Antibody variants against Vibrio ribosome-associated inhibitor A

The target is ribosome-associated inhibitor A from Vibrio: MKLNITGKNIDVTSAIRNHIESKFKKLEKWQVDLISCQATFSEEPNKQKKFEASIRVPKGQLTASAVHEDLYVAINEVEQKLGRQLNKYSHKHEAKRGVTPIPLEEE

The starting antibody Fv, numbered sequentially along its heavy (H:) and light (L:) chains: VH: QVQLQESGPGLVQPSQSLSITCTVSGFSLTSYLVHWVRQSPGKGLEWLGVIAYNGATEYNAAFISRLSISKDNSKSQVFFKMNSLQTNDTAIYFCVRDLDFSFGLAYWGQGTLVTVSA VL: DVLMTQTPLSLPVSLGDQASISCRSSQTLNGGLSFNFFEWYLQKPGQSPKLLIYKASDRFSGVPDRFSGSGSGTDFTLKISRVEAADLGVYYCFQSVYDPPTFGGGTKLEIK

Structure prediction before any mutation:
Amino acid sequence: MKLNITGKNIDVTSAIRNHIESKFKKLEKWQVDLISCQATFSEEPNKQKKFEASIRVPKGQLTASAVHEDLYVAINEVEQKLGRQLNKYSHKHEAKRGVTPIPLEEE
Amino acid sequence: QVQLQESGPGLVQPSQSLSITCTVSGFSLTSYLVHWVRQSPGKGLEWLGVIAYNGATEYNAAFISRLSISKDNSKSQVFFKMNSLQTNDTAIYFCVRDLDFSFGLAYWGQGTLVTVSA
Amino acid sequence: DVLMTQTPLSLPVSLGDQASISCRSSQTLNGGLSFNFFEWYLQKPGQSPKLLIYKASDRFSGVPDRFSGSGSGTDFTLKISRVEAADLGVYYCFQSVYDPPTFGGGTKLEIK
């Protein structure tokens, strides 16, 4: 899954980017056509970090957010919330037997 | 330089199918989304659909029964096919590269005029 | 479908004037996130549309700082602080929060 990742007053390091991409790759297991994904970090009061994400699917947009002092915890919470939404979405659509989504390929 | 160029038939008779090829350069189809948009005097700008970097598609529900978008990554080509054209399908058809996996329509082709007349 | 209503339909100006163009959506576009899936485009005569503003307020590469976008929810505004001849044409708003993504009907910026 390819992602647009932006930081508002937080530096998006390669380590942070790799962690998000690794966690969100697990969302492909639901075999739902993932059109695009956007994610944003922001600083909140009291040393809190906010992580927000949006995934566009055919005829839908799935969103989640989380706030935590540890940015990696916020990322994990958002991935879990999106996973539950994708699970519900996949039950509205019959998955074709034997069809496996093609993994994201590099250029 | 990011470039997109549409190649279409120009004139189509009612009830026939429309095929347009979008040839891209300056970016890889495995890295960006390509949208299709048309512009007509009666309805203005209409978003028709998108093909993602991974081949997944989304269509405007008004067109889903007669629209198909596909691509060949190795040829840097996106294919637009629409069946059962009528005179109100007369429009300029554009292929458009997305802005970094958002639905921001950043880079447009020059467009190809398709006229549907009896 | 989300209706995007632009006002005015035509905006006559003199060069150097400030211009303000409005877009109202039939549904709130916030989506529960801090970022907006809302854009402004300019189409000059004989040309394809060009992206000006994305995420409601961010200028696309190469767009002069005399263009500014603002708004949230249902009401969005594009302002041009000093209109130049190169700014003339038709402006369109666009939302991609709800399916299908939809454009406004356009606002023509023209000389008095």
């Amino acid at each position: 899954m390819k992602l647009n990742i932006t930081g508002k007053n937080i530096d998006v390091t390669s380590a942070i980017r790799n962690h998000i991409e690794s966690k969100f790759k697990k969302l492909e297991k639901w075999q739902v056509d993932l059109i695009s994904c956007q994610a944003t970090f922001s600083e909140e009061p009291n040393k809190q970090k906010k992580f927000e994400a949006s995934i566009r699917v055919p005829k839908g947009q799935l969103t989640a957010s989380a706030v935590h002092e540890d940015l990696y915890v916020a990322i994990n919470e958002v991935e879990q919330k999106l996973g539950r939404q994708l699970n519900k979405y996949s039950h509205k659509h019959e998955a074709k037997r034997g069809v496996t989504p093609i993994p994201l390929e590099e250029e | 330089q990011v470039q997109l160029q549409e190649s279409g038939p120009g004139l189509v008779q009612p009830s026939q199918s429309l095929s347009i090829t979008c040839t891209v350069s300056g970016f890889s189809l495995t890295s960006y989304l390509v949208h299709w948009v048309r512009q007509s005097p009666g309805k203005g700008l209409e978003w028709l659909g998108v093909i993602a970097y991974n081949g997944a598609t989304e269509y405007n529900a008004a067109f889903i029964s007669r629209l198909s978008i596909s691509k060949d990554n190795s040829k840097s080509q996106v294919f637009f096919k629409m069946n059962s054209l009528q005179t109100n399908d007369t429009a300029i058809y554009f292929c458009v590269r997305d802005l970094d996996f958002s639905f921001g329509l950043a880079y447009w082709g020059q467009g190809t005029l398709v006229t549907v007349s009896a | 479908d989300v209706l995007m209503t632009q006002t005015p339909l035509s905006l006559p100006v003199s060069l150097g004037d400030q211009a303000s163009i409005s877009c109202r959506s039939s549904q709130t576009l916030n989506g529960g996130l801090s970022f907006n899936f809302f854009e402004w485009y300019l189409q000059k005569p004989g040309q394809s549309p060009k992206l000006l503003i994305y995420k409601a307020s961010d200028r696309f590469s190469g767009v002069p700082d005399r263009f500014s976008g603002s708004g949230s929810g249902t009401d969005f505004t594009l302002k041009i602080s000093r209109v130049e001849a190169a700014d003339l044409g038709v402006y369109y708003c666009f939302q991609s929060v709800y399916d299908p993504p939809t454009f406004g009907g356009g606002t023509k910026l023209e000389i008095k």

All structures and outcomes here are computed predictions about the interface, not measurements.

1. Is predicted binding tighter or looser after H:Ser28Gln? Neither, really. Neither side chain holds a steady contact from this CDR-H1 position. Elsewhere, L:Phe35 gains contact with the target's Glu52, while H:Thr30 and H:Ser31 lose hydrogen bonds to its Lys2. The starting design remains the current lead.

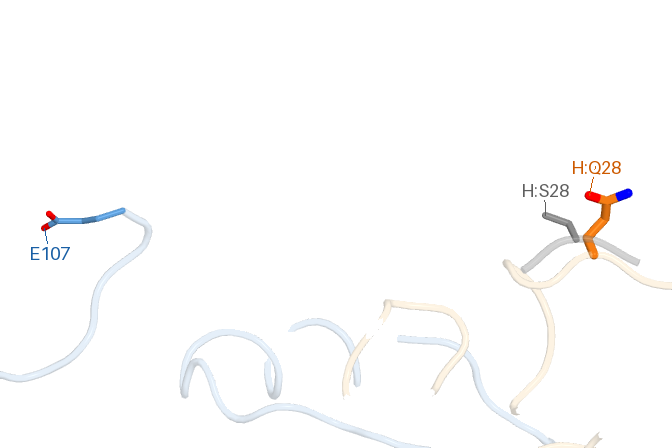
H:Ser28Gln with target Glu107, showing the old side chain in gray, the new one in orange and the target in blue. In every panel, a dashed line is a polar contact in that particular model; the discussion ignores those that don't recur across predictions.

2. True or false: L:Ser96Gly is predicted to outperform the current lead. False, it falls far short. This CDR-L3 serine hydrogen-bonds through its backbone to target Arg56, and the mutant cannot be placed reliably. Glycine could make the same bond, so its added flexibility may be the problem.

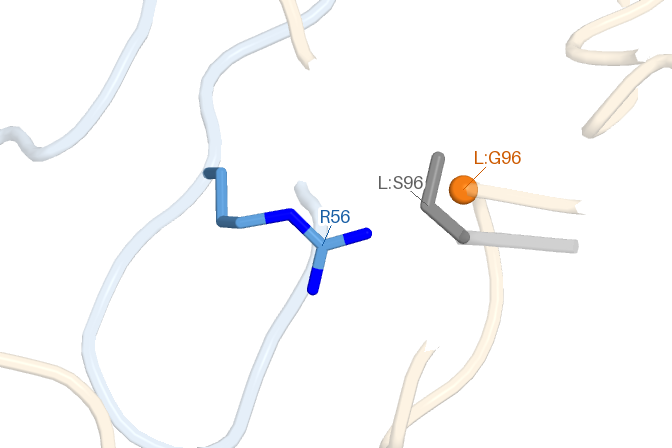
L:Ser96Gly with target Arg56.

3. Is L:Ser34Lys likely to harm binding? Yes, it is predicted to be very harmful. In CDR-L1, serine hydrogen-bonds to target Glu52 through both backbone and side chain. Lysine offers a complementary charge, yet no dependable binding arrangement emerges, perhaps because it is too long for this close pairing.

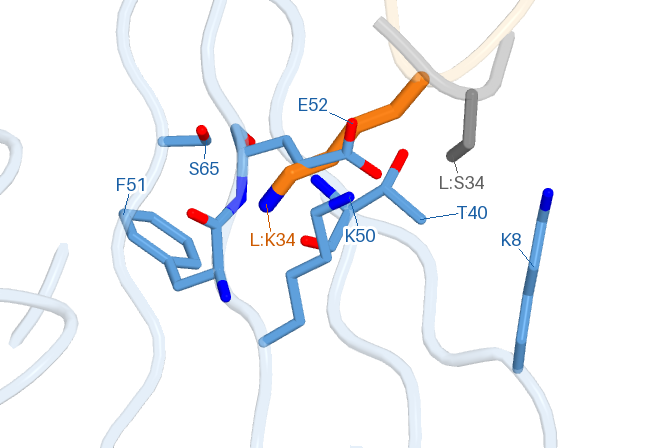
L:Ser34Lys overlaid on the earlier pose, with target Thr40, Lys50 and Glu52.

4. Say we combine H:Tyr53Met and L:Phe37Tyr. Gain, loss or no real change in predicted binding? A large loss, with the pose left uncertain. H:Tyr53 lies against target Lys2 and hydrogen-bonds to its backbone, which methionine's side chain cannot do. L:Phe37 rests on target Ser54 and Gln61, where an added hydroxyl might not fit. Either swap could be responsible.

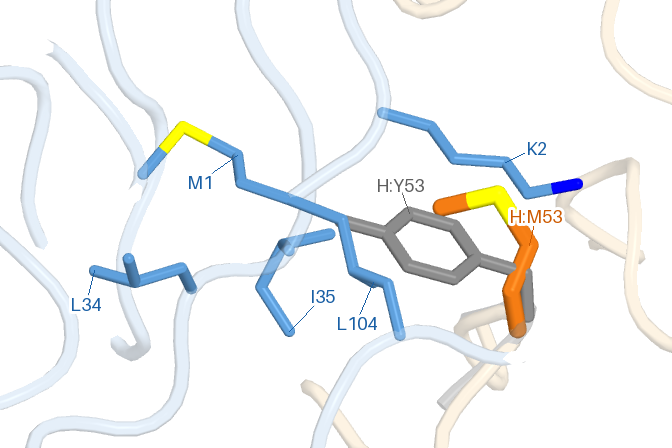
H:Tyr53Met overlaid on the earlier pose, with target Met1, Lys2 and Leu34.

5. Does L:Phe37Val reduce predicted affinity? Yes, it does. The CDR-L1 ring covers target Ser54 and Gln61, and without it the complex has no convincing pose. Valine is also hydrophobic, but probably too short to span that surface.

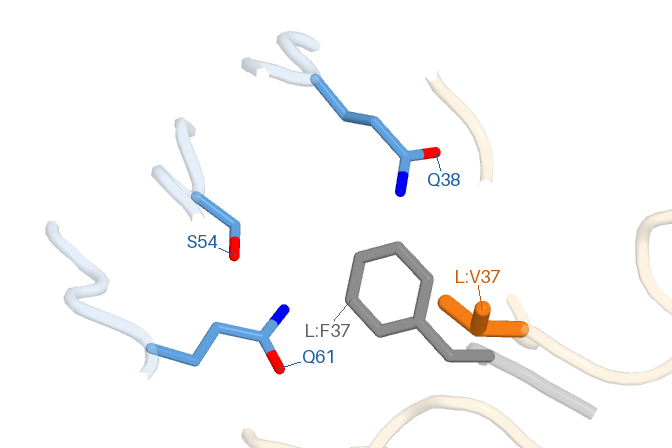
L:Phe37Val with target Gln38, Ser54 and Gln61.

6. Is modelled binding preserved, improved or reduced following H:Phe103Leu? Greatly reduced. This CDR-H3 phenylalanine sits against target Ile35 and Arg56, whereas the mutant's placement is unresolved. A flat aromatic face can suit both a hydrocarbon and an arginine, and leucine presumably cannot fill both roles.

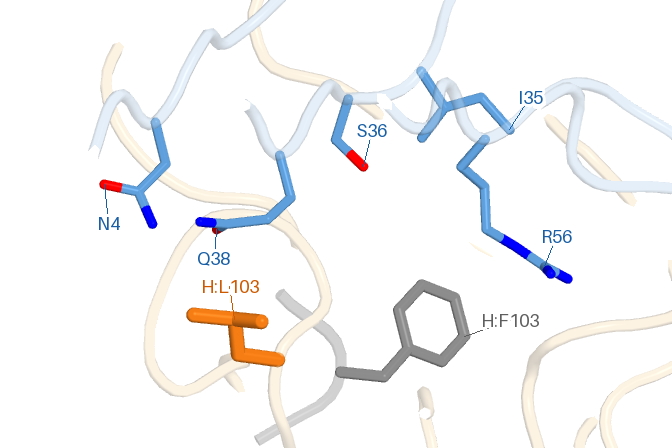
H:Phe103Leu with target Ile35, Ser36 and Arg56.

7. Do H:Ser28Lys and L:Leu33Ile together make predicted binding tighter or looser? Much looser, with no trustworthy pose. H:Ser28 has no lasting contact, while L:Leu33 leans on target Thr63. Isoleucine's branch near the backbone could disturb that fit, but the new lysine cannot be ruled out.

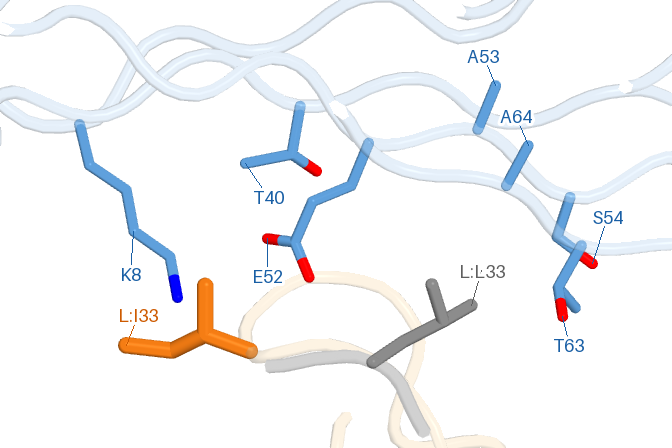
L:Leu33Ile overlaid on the earlier pose, with target Glu52, Ser54 and Thr63.

8. True or false: H:Phe101Gln should beat the current lead in predicted binding. True. In CDR-H3, phenylalanine touches target Lys2 and bonds through its backbone to Ser36. Glutamine instead lies against Ser36 and hydrogen-bonds to the backbone of Cys37. Its amide seems better suited to this strand's exposed polar groups, and the mutant becomes the current lead.

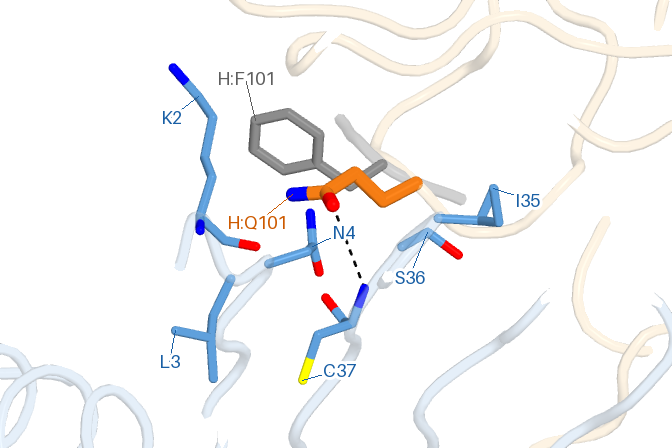
H:Phe101Gln with target Lys2, Ser36 and Cys37.

9. Is H:Asn54Pro expected to hurt binding? Yes, severely. The CDR-H2 asparagine hydrogen-bonds to the backbone of target Leu34. Proline cannot donate such a bond and restricts the loop's shape, either of which may explain why the mutant finds no clear pose.

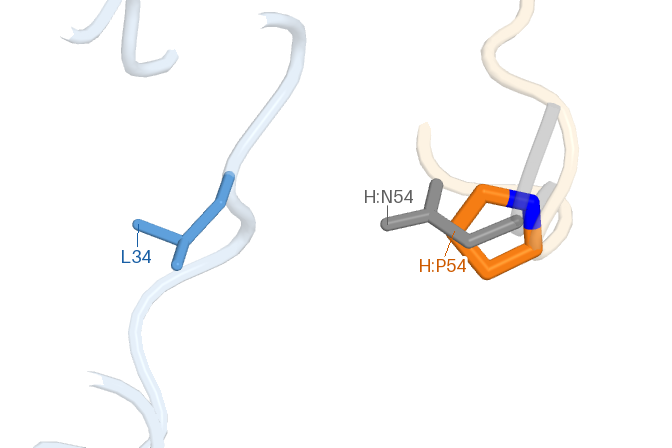
H:Asn54Pro overlaid on the earlier pose, with target Leu34.

10. Suppose we introduce H:Glu58Arg. Does modelled binding gain, lose or hold steady? It loses heavily. This CDR-H2 glutamate forms a salt bridge with target Arg56 and touches Ile35 and Pro58. Reversing the charge probably turns attraction into repulsion, and the pose becomes unreliable.

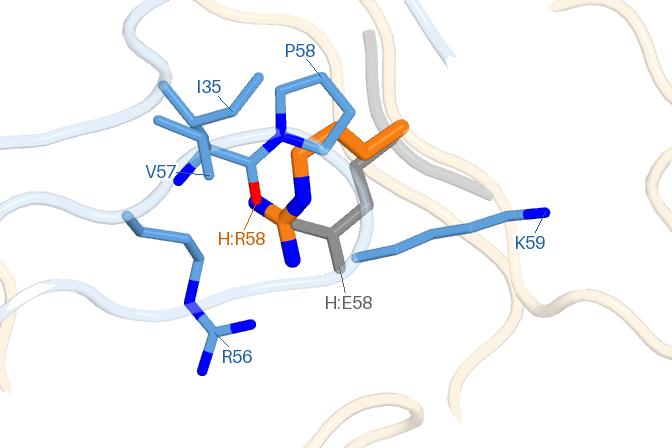
H:Glu58Arg overlaid on the earlier pose, with target Ile35, Arg56 and Pro58.

11. Does pairing H:Leu33Gly with H:Asp100Tyr lower predicted affinity? Yes, sharply, and no credible pose remains. H:Leu33 only grazes target Ile35 and Ser36, while H:Asp100 hydrogen-bonds to Asn4 through backbone and side chain. Glycine may leave a gap, or tyrosine may crowd Asn4; this mutant cannot separate the two.

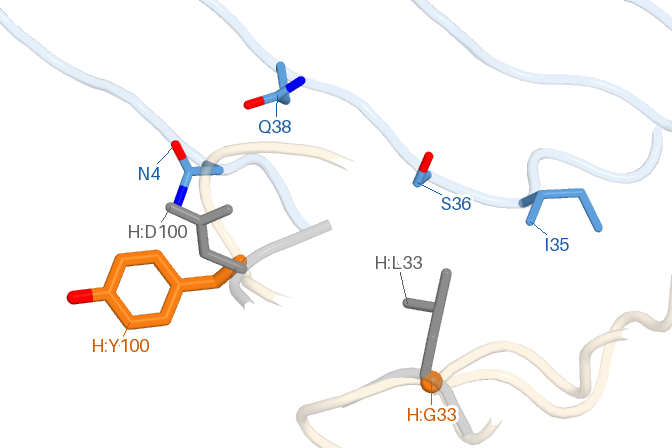
H:Leu33Gly and H:Asp100Tyr overlaid on the earlier pose, with target Asn4, Ile35 and Ser36.

12. Does H:Ser102Thr preserve, improve or reduce predicted binding? It improves it greatly. Serine in CDR-H3 hardly reaches target Gln38, whereas threonine settles against it. H:Leu33 also closes on Ile35 and the L:Gly31 backbone bonds to Thr63, though L:Phe35 leaves Ser54. The extra methyl may fill a gap and steady the loops. This is now the current lead.

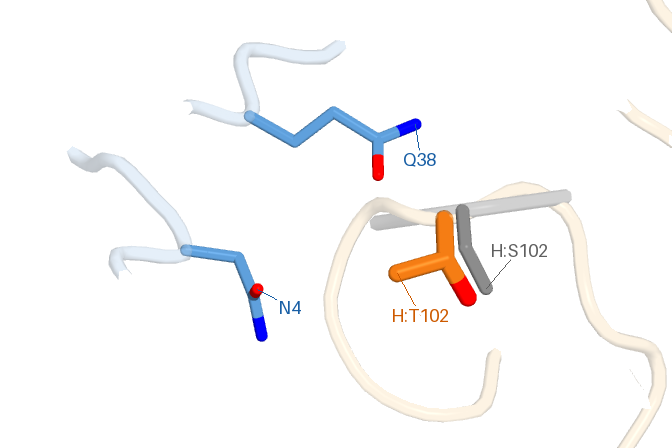
H:Ser102Thr with target Asn4 and Gln38.

13. Tighter or looser predicted binding after H:Glu58Leu? Looser. Leucine still touches target Ile35 and Arg56, but gives up the salt bridge and the Pro58 contact. L:Asp99 also loses contacts with Lys59 and Gly60. Together with the arginine result, this suggests that the negative charge matters here.

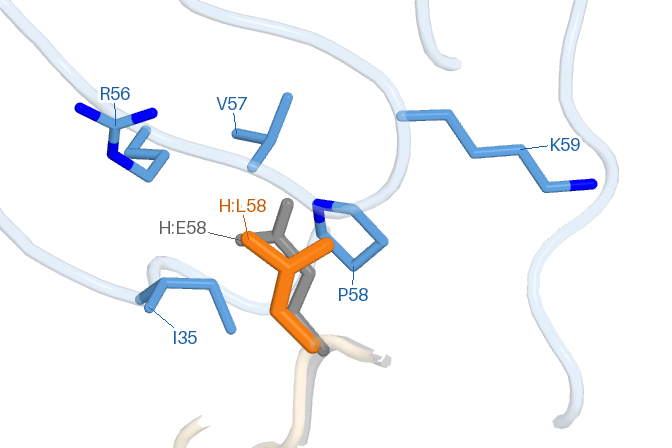
H:Glu58Leu with target Ile35, Arg56 and Pro58.

14. True or false: H:Thr57Lys with L:Asp99Asn is computed to outperform the current lead. True. At H:57, both residues merely brush target Ile35 and Pro58. In CDR-L3, asparagine stays against Lys59 but trades aspartate's Arg56 salt bridge and backbone bonds at Lys59 and Gly60 for a bond to the Pro58 backbone. The backbones of L:Ser96 and L:Val97 gain bonds to Gln61 and Arg56, respectively, suggesting a better-seated loop. Neither swap can be credited alone, and both enter the current lead.

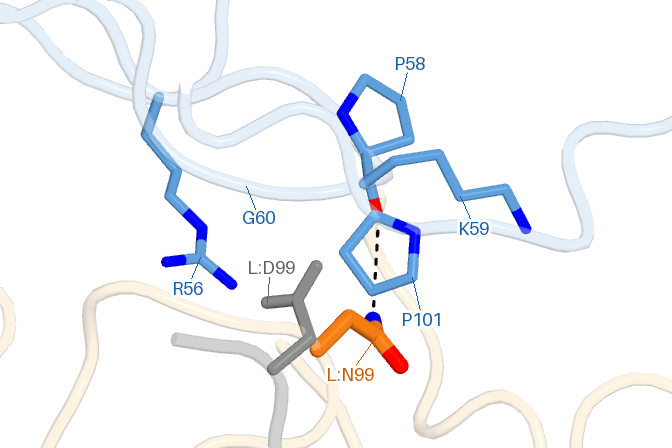
L:Asp99Asn with target Arg56, Pro58, Lys59 and Gly60.

15. Are H:Asp100Asn and L:Asn99Ser together likely to harm binding? No, the pair is predicted to be neutral. H:Asn100 keeps the backbone bond to target Asn4, and L:Ser99 still touches Lys59 but drops the Pro58 bond. H:Gln101 loses its hydrogen bonds, while L:Val97 gains contact with Gln61. These changes do not readily explain the tie, and the current lead stays.

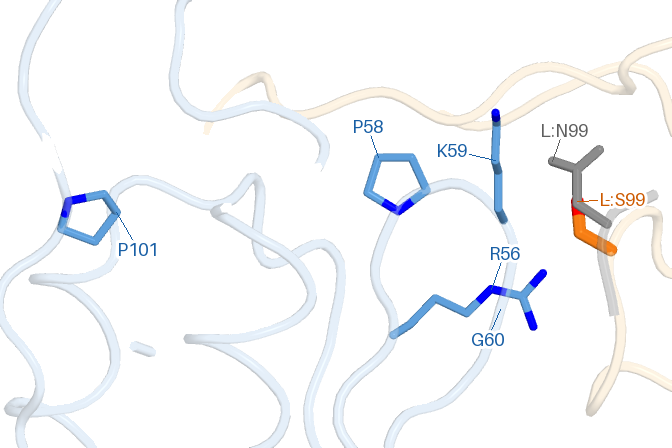
L:Asn99Ser with target Arg56, Pro58 and Lys59.

16. Say we put H:Glu58Arg into this newer lead. Predicted gain, loss or no real change? Again a large loss, without a well-defined pose. With L:Asp99 gone, H:Glu58 supplies the remaining salt bridge to target Arg56, and like charges probably clash as before.

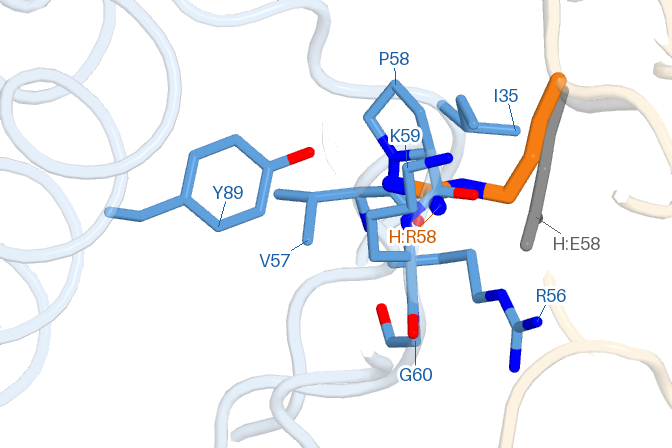
H:Glu58Arg overlaid on the earlier pose, with target Arg56, Pro58 and Lys59.

17. Does H:Gln101Gly reduce computed affinity? Yes, it reduces it. Glutamine hydrogen-bonds to the backbones of target Lys2 and Cys37 and rests on Ser36, while glycine manages only a backbone bond to Ser36. The bonds from H:Asp100 to Asn4 and L:Ser96 to Gln61 also disappear, suggesting that glutamine helps hold the wider interface together.

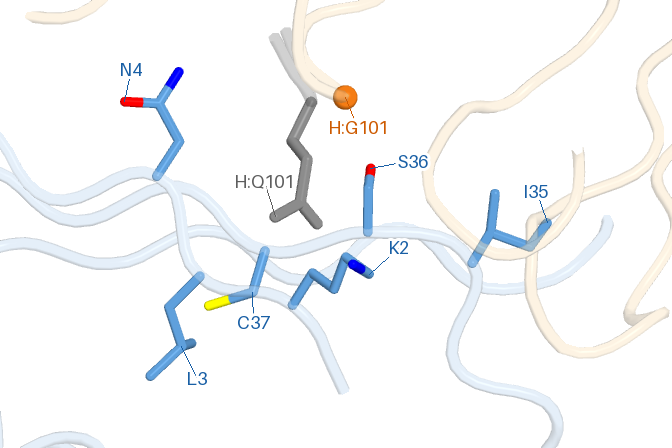
H:Gln101Gly with target Lys2, Ser36 and Cys37.

The best design overall is mutant 14, which carries H:Thr57Lys, H:Phe101Gln, H:Ser102Thr and L:Asp99Asn. It has a confidently modelled interface and is predicted to bind far better than the starting design.

Its sequence: VH: QVQLQESGPGLVQPSQSLSITCTVSGFSLTSYLVHWVRQSPGKGLEWLGVIAYNGAKEYNAAFISRLSISKDNSKSQVFFKMNSLQTNDTAIYFCVRDLDQTFGLAYWGQGTLVTVSA VL: DVLMTQTPLSLPVSLGDQASISCRSSQTLNGGLSFNFFEWYLQKPGQSPKLLIYKASDRFSGVPDRFSGSGSGTDFTLKISRVEAADLGVYYCFQSVYNPPTFGGGTKLEIK

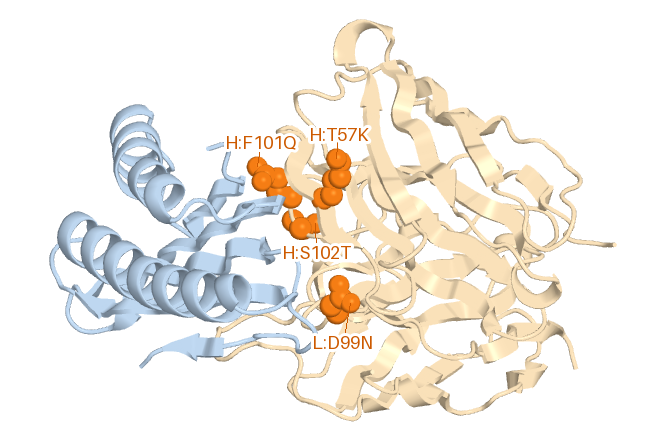
The whole final complex, with the target pale blue, the binder pale orange and the side chains changed from the start as orange spheres.

What does this target want from a binder? Around its Ile35 and Arg56, the predictions favor an aromatic ring at H:103 and a negative charge at H:58. They favor hydrogen-bonding side chains along its backbone, with glutamine at H:101 for Lys2 and Cys37 and asparagine at H:54 for Leu34. Threonine is preferred to serine at H:102, although its Gln38 contact is not steady in the final model.

On the light chain, the predictions favor a small hydroxyl at L:34 for target Glu52, phenylalanine at L:37 over Ser54 and Gln61, and serine at L:96, whose backbone meets Arg56 and Gln61. L:99 does not appear to need a charge. Keeping H:Leu33, H:Tyr53 and L:Leu33 is prudent, though each was changed only in a paired swap.

The predictions argue against a positive or hydrophobic residue at H:58, smaller aliphatic replacements for the rings at H:103 and L:37, lysine at L:34, proline at H:54, and glycine at L:96 or H:101.